A nanobody against the UPF0102 protein DBX44_08940

The target, UPF0102 protein DBX44_08940: MNERGRQGEDCAARFLERKGYRILARNYRTRFGEIDLIAQQGEFLAFVEVKTRTENGWGRPAEAVSAAKQRRILLAAQEYLQLVACEWQPRFDVVEIITARGVPFLPRQIHHLEDAFCLPQGW

The starting binder, a nanobody (VHH): QLQLVESGGGLVQAGGSLRLSCTASGSAYVMGWFRQGPGKEREFVASIDFDTGIIYYVDSVKGRFTISRDNAKNTLYLQMNSLKSEDTAVYYCAAITFTEDGVEEHWGKGTRVTVSS

In silico complex, binder last:
Amino acid sequence: MNERGRQGEDCAARFLERKGYRILARNYRTRFGEIDLIAQQGEFLAFVEVKTRTENGWGRPAEAVSAAKQRRILLAAQEYLQLVACEWQPRFDVVEIITARGVPFLPRQIHHLEDAFCLPQGW
Amino acid sequence: QLQLVESGGGLVQAGGSLRLSCTASGSAYVMGWFRQGPGKEREFVASIDFDTGIIYYVDSVKGRFTISRDNAKNTLYLQMNSLKSEDTAVYYCAAITFTEDGVEEHWGKGTRVTVSS
């Protein structure tokens, strides 16, 4: 993971803690995939994908989490849930960090998209 | 509401030094300095991430400017050495804080630095 990705994850973790989340794991890896952050608040256990992009993208929209990436996140989340017996409701979130141009890492906006994608039926 | 108060600007001869201070009314995630020269857009100068301690400088000031902090006083400093005429600008302190829905930018009113030849 590059320095910018690490800074994005640190920023997202700090933001979530400010919102009252407890960070349970960072960079949770399995042979099937990885999860940037695993965070808990209230009844929810959030599996969080962190995305960082530079502002003023000339009309570029935020990139959605691809179906392939979603599948890898879901598989990693399943492994976590098998190892950690909990009653919290799983949720798949995205935290998007938009940074200023011409500055190494300066967050200008953070968007927390709760429930950004769902498990397929039959899971 | 985070308030930022700069001080330390003034008139200095080229090759001289100044130290800017910025006192914040509370905690911030990132603080830094920006400057706006005559007829120019505001540009980044230096920043420090208060969680990690990581410091950044714009290339034109590396080796001449040093950013530092006093966490107990919520004060950010910019030591400016070997000043050049192109460093003439209004210097602004800036801070980023977290909100429930994202981040918020805070800016001071600025302090003028004039470097005479």

The site had two main parts. A helical stretch of the target presented Q7, C11, R14, F15 and R18, while a loop running into a strand presented V103, P104, L106, P107, R108, Q109 and I110. Numbering is sequential along each chain and follows no antibody scheme. All structures and effects on binding were computed, and none was tested by experiment. Each trial made one swap in the current lead, the best binder up to that point.

Trial 1. The E105D variant was predicted to bind far less tightly than the starting binder. Binder E105 had rested against target R108 and formed a salt bridge with it, whereas the variant could not be placed reliably on the target. Aspartate keeps the charge but is one methylene shorter, which suggested that reach mattered here.

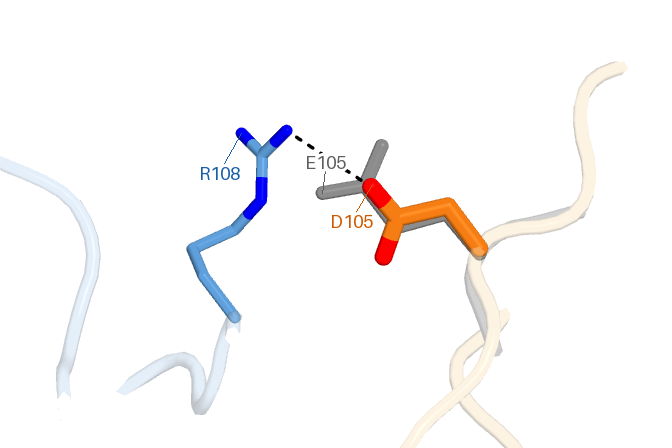
E105D beside target R108, with the old side chain in gray, the new one in orange and the target residue in blue. Here and below, any dashes link polar atoms that lie close in one sampled model; a bond that most other predictions lack is treated as absent in the text.

Trial 2. With G102R in place, the modeled binder fell far behind the current lead. The glycine had only grazed target F15 and I110, and no dependable complex emerged with arginine. A long, charged side chain may have crowded this nonpolar patch, or the binder loop may have needed the flexibility of glycine.

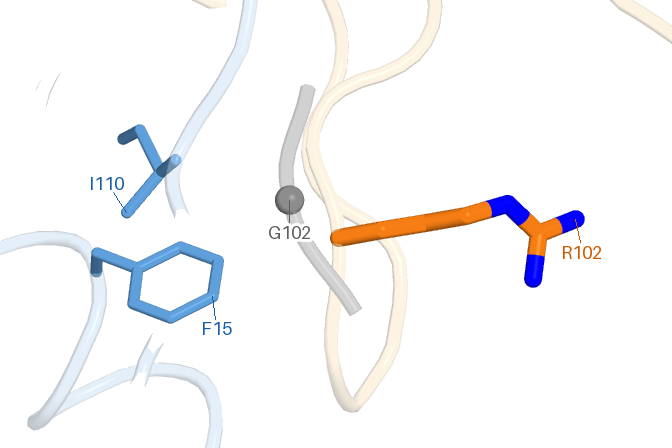
G102R with target F15 and I110.

Trial 3. With E100R introduced, the predicted affinity held about steady. Glutamate and arginine alike made only glancing contact with target F15 and K19, so the position was probably too peripheral for a charge reversal to matter. The swap was not kept.

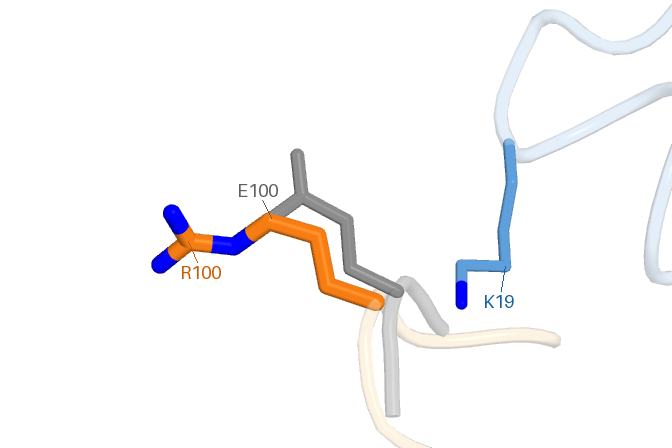
E100R near target K19.

Trial 4. The D51E variant was computed to bind about as tightly as the current lead, which stayed unchanged. Binder D51 had lain against target R14 and made a salt bridge to it. Glutamate kept the contact without the bridge, suggesting that this ion pair contributed little overall.

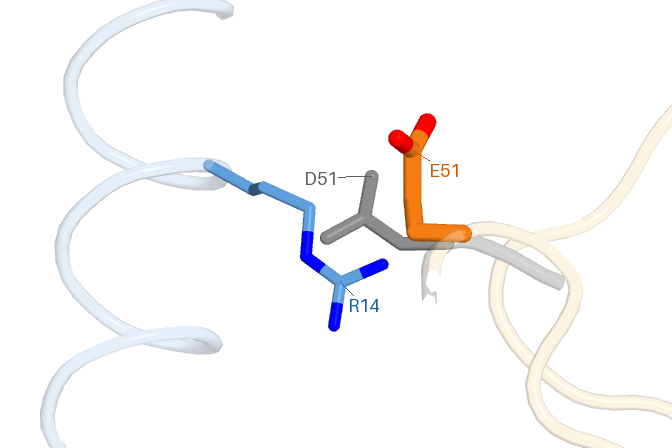
D51E beside target R14.

Trial 5. With Y29I in place, the binder was predicted to underperform the current lead. The tyrosine had touched target C11, R14 and P107, spanning helix and loop, and the variant found no convincing orientation. Isoleucine is hydrophobic, but its short, branched side chain probably could not cover the same span.

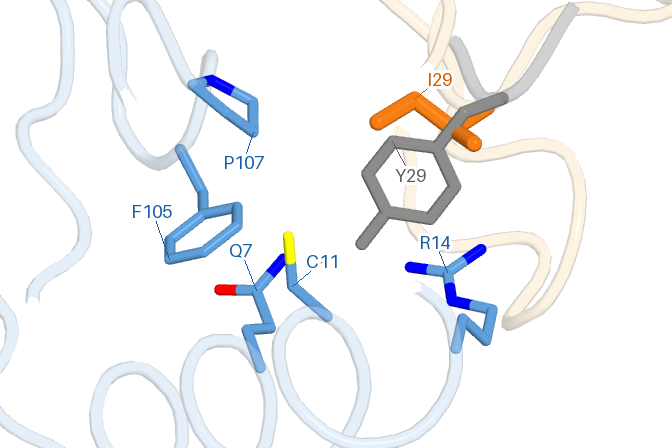
Y29I among target Q7, C11, R14, F105 and P107.

Trial 6. After I54T, the computed affinity stayed about level. Binder I54 had brushed target E3 and Q7, and threonine made no consistent contact. There was apparently little to lose at this edge of the site, and the current lead retained isoleucine.

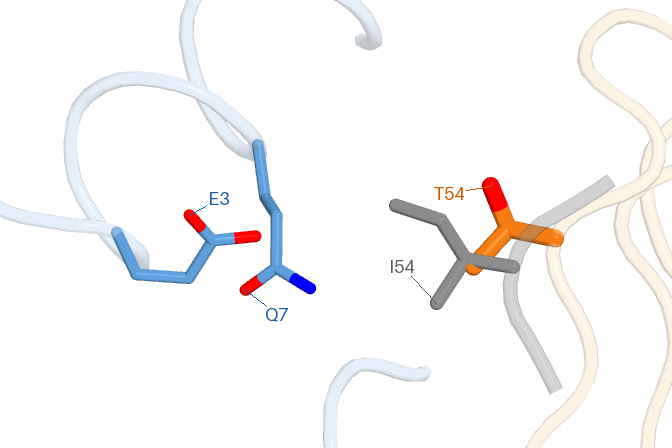
I54T with target E3 and Q7.

Trial 7. The complex with the Y56V variant was predicted to be weaker than that of the current lead. Binder Y56 had hydrogen-bonded to target Q7 and leaned on P104, while the variant's placement was uncertain. Valine has neither a hydroxyl for the glutamine nor a flat ring for the proline, and either loss could have contributed.

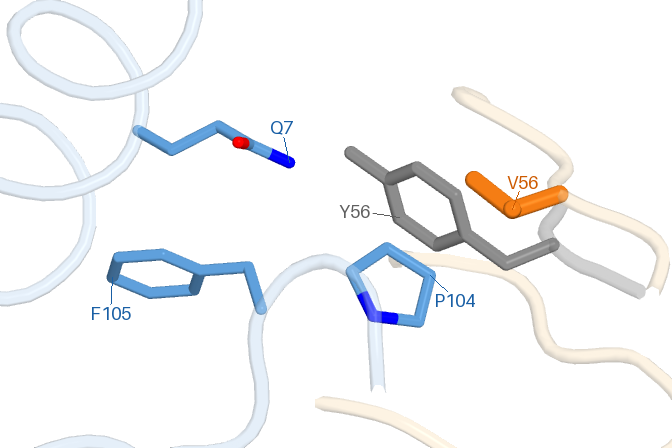
Y56V with target Q7, P104 and F105.

Trial 8. Carrying Y29L, the binder was expected to trail the current lead by a wide margin. No well-defined interface replaced the tyrosine's contacts with target C11, R14 and P107. Leucine branches farther from the backbone than isoleucine, so the missing tyrosine side chain seemed a likelier cause than the position of the branch.

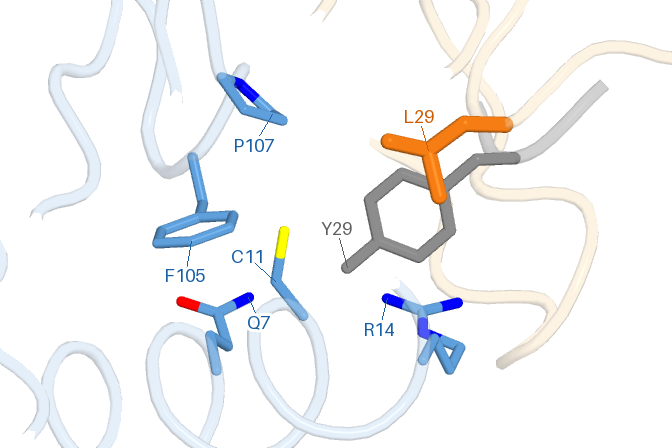
Y29L among target Q7, C11, R14, F105 and P107.

Trial 9. With Y29M introduced, the predicted affinity fell sharply. Again the model gave no reliable arrangement once the ring against target C11, R14 and P107 was gone. Methionine is longer and more pliable than leucine, yet even an adaptable nonpolar chain seemed unable to stand in for tyrosine.

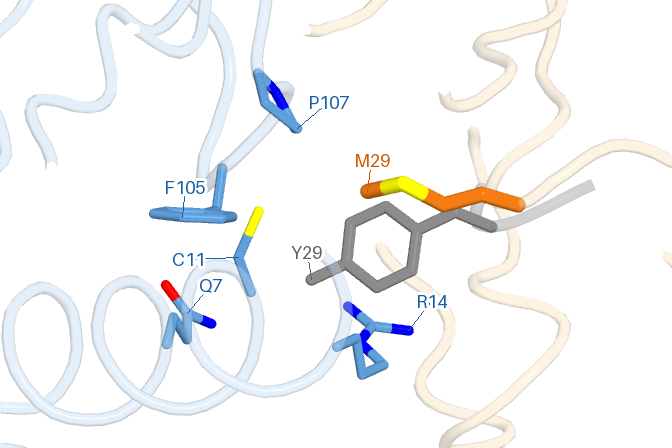
Y29M among target Q7, C11, R14, F105 and P107.

Trial 10. The V103A variant was modeled as binding far less tightly than the current lead. The binder's V103 had nestled along target P107, R108, Q109 and I110, and with alanine the complex was poorly defined. The two lost methyl groups had probably supplied close packing where the target's loop became a strand.

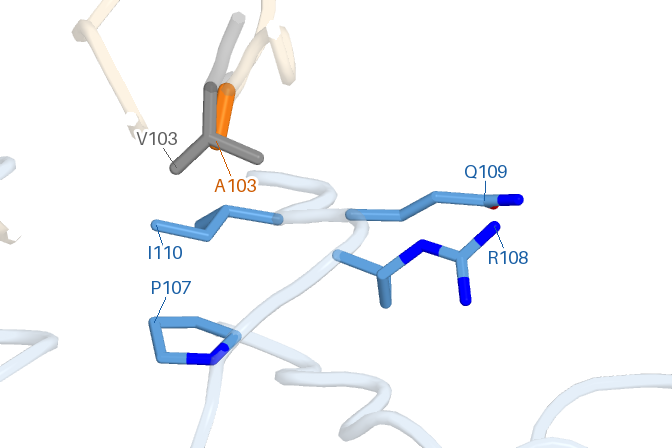
Binder V103A with target P107, R108, Q109 and I110.

Trial 11. With Y56R in place, the binder was predicted to fall well short of the current lead. The variant had no trustworthy placement in which to seek equivalents of the bond to target Q7 or the contact with P104. Arginine is long and can donate hydrogen bonds, so this result, like that for valine, pointed to a need for tyrosine's particular shape and chemistry.

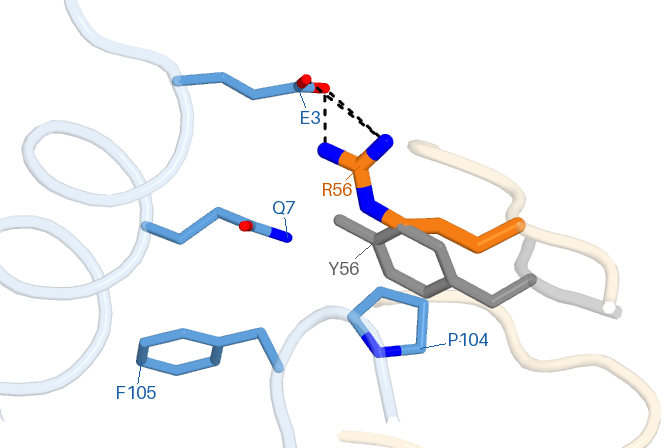
Y56R with target E3, Q7, P104 and F105.

Trial 12. With D101P introduced, the computed affinity dropped steeply. Binder D101 had only skimmed target F15 and I110, contacts too slight to explain why the variant lacked a clear binding mode. Proline restricts the backbone and removes an amide hydrogen, and it may have distorted the loop bearing binder F98 and V103.

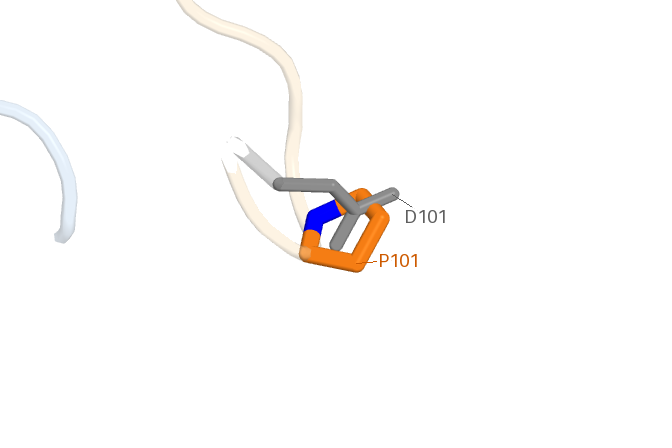
D101P, with no target residue near enough to be drawn.

Trial 13. The D51Y variant was predicted to bind far more tightly than the current lead, and it took over that role. Tyrosine gave up the salt bridge to target R14 but still lay against that residue. Elsewhere, binder F34 lost contact with target L106, and binder V103 with target Q109. The contacts alone did not explain the gain. An aromatic ring can offer arginine a broad surface and a cation–π interaction, at a lower desolvation cost than a carboxylate. That reading also fitted the indifference to D51E, which had dropped the bridge without adding a ring.

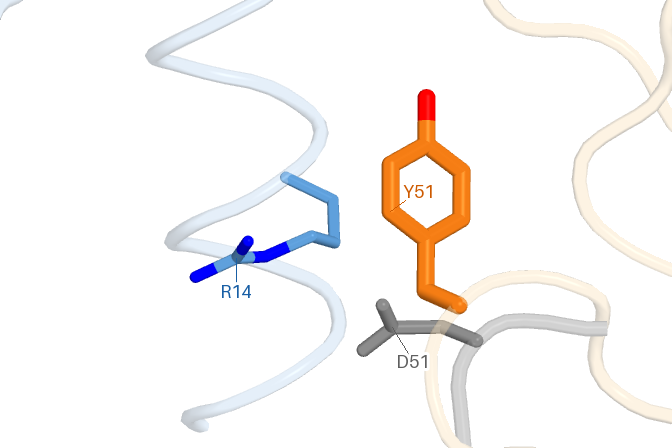
D51Y beside target R14.

Trial 14. With V103L added, the binder was computed to underperform the current lead, so valine stayed. Leucine kept the contacts with target P107, R108 and I110 and also reached Q109. Binder F34, I54 and Y56 gained contacts with target L106, Q7 and F105, respectively, but binder F98 lost its hold on target C11 and I110. The larger side chain may have nudged F98 out of place, at a cost that the new contacts did not repay.

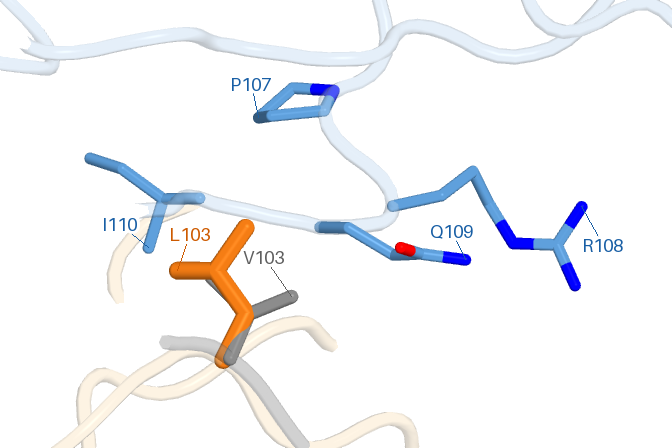
Binder V103L with target P107, R108, Q109 and I110.

Trial 15. With V30I introduced, the predicted affinity rose, and the swap joined D51Y in the current lead. Just before this swap, binder V30 had made only marginal contact with target L106, whereas isoleucine settled against P107. The extra carbon probably allowed a closer nonpolar fit to the target loop.

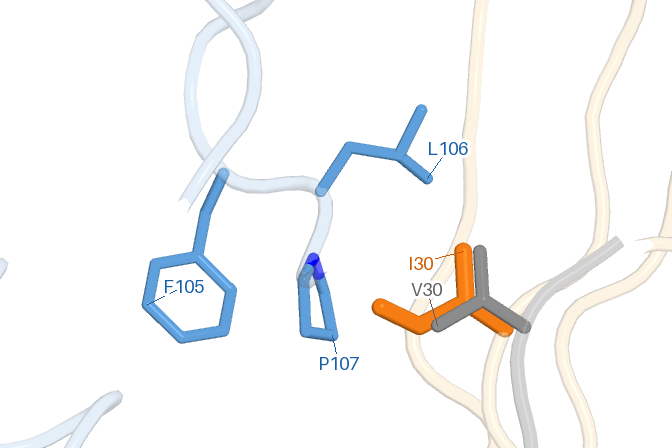
V30I with target F105, L106 and P107.

Trial 16. The F98A variant was expected to bind far less tightly than the current lead. Binder F98 had sat among target C11, R14, F15, R18 and I110, with a backbone hydrogen bond to R18, and the variant could not be positioned with any certainty. Removing the ring presumably emptied a central space between the target's helix and strand.

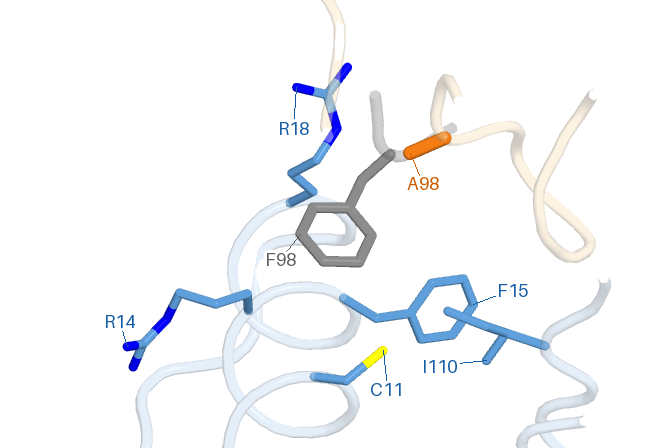
F98A among target C11, R14, F15, R18 and I110.

Trial 17. With Y29R in place, the binder was predicted to lag far behind the current lead. Binder Y29 had by then been resting on target C11 and P107, and arginine yielded no credible complex. A positive charge near target R14 may have been unfavorable, but the loss of tyrosine itself was common to every swap at this position.

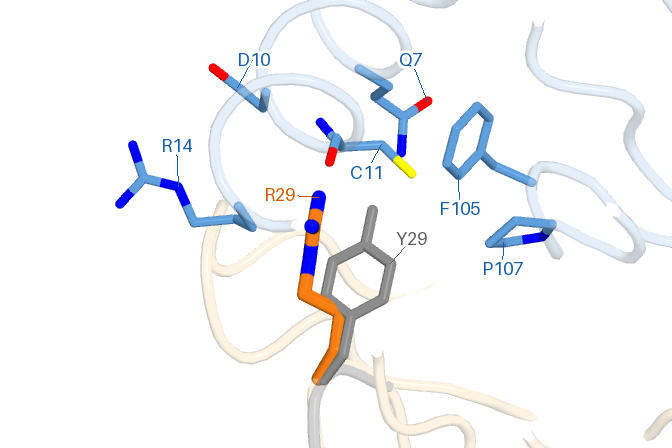
Y29R, laid onto the earlier design's pose, with target Q7, D10, C11, R14, F105 and P107.

The best design carried D51Y and V30I: QLQLVESGGGLVQAGGSLRLSCTASGSAYIMGWFRQGPGKEREFVASIDFYTGIIYYVDSVKGRFTISRDNAKNTLYLQMNSLKSEDTAVYYCAAITFTEDGVEEHWGKGTRVTVSS

Its interface was modeled with confidence, and it was predicted to bind far more tightly than the starting binder.

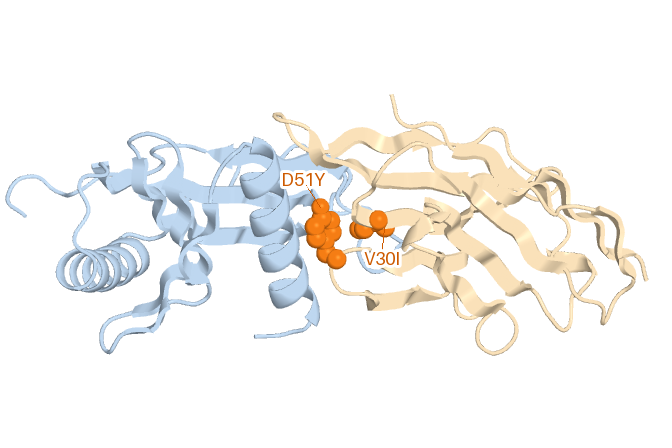
The whole final complex, with the target in pale blue, the binder in pale orange and the side chains changed by V30I and D51Y as orange spheres.

Against this target, the predictions favored aromatic rings supported by closely sized aliphatic side chains. The binder's rings were F98 between helix and strand, Y29 across target C11 and P107, Y56 at target Q7 and P104, and Y51 against target R14, where tyrosine outdid both acidic residues. Isoleucine suited binder position 30, beside target P107, and valine suited position 103 better than either alanine or leucine. The target's arginines called for different partners, since R14 favored a ring while R108 favored the reach of binder E105 over a shorter acid.

Binder positions 54 and 100 tolerated the one swap tried at each. The predictions argued against trading the rings at 29, 56 or 98 for nonaromatic side chains, resizing binder V103 or shortening E105. They also disfavored proline at binder position 101 and arginine at 102, where residues with little target contact may still have shaped the binding loop.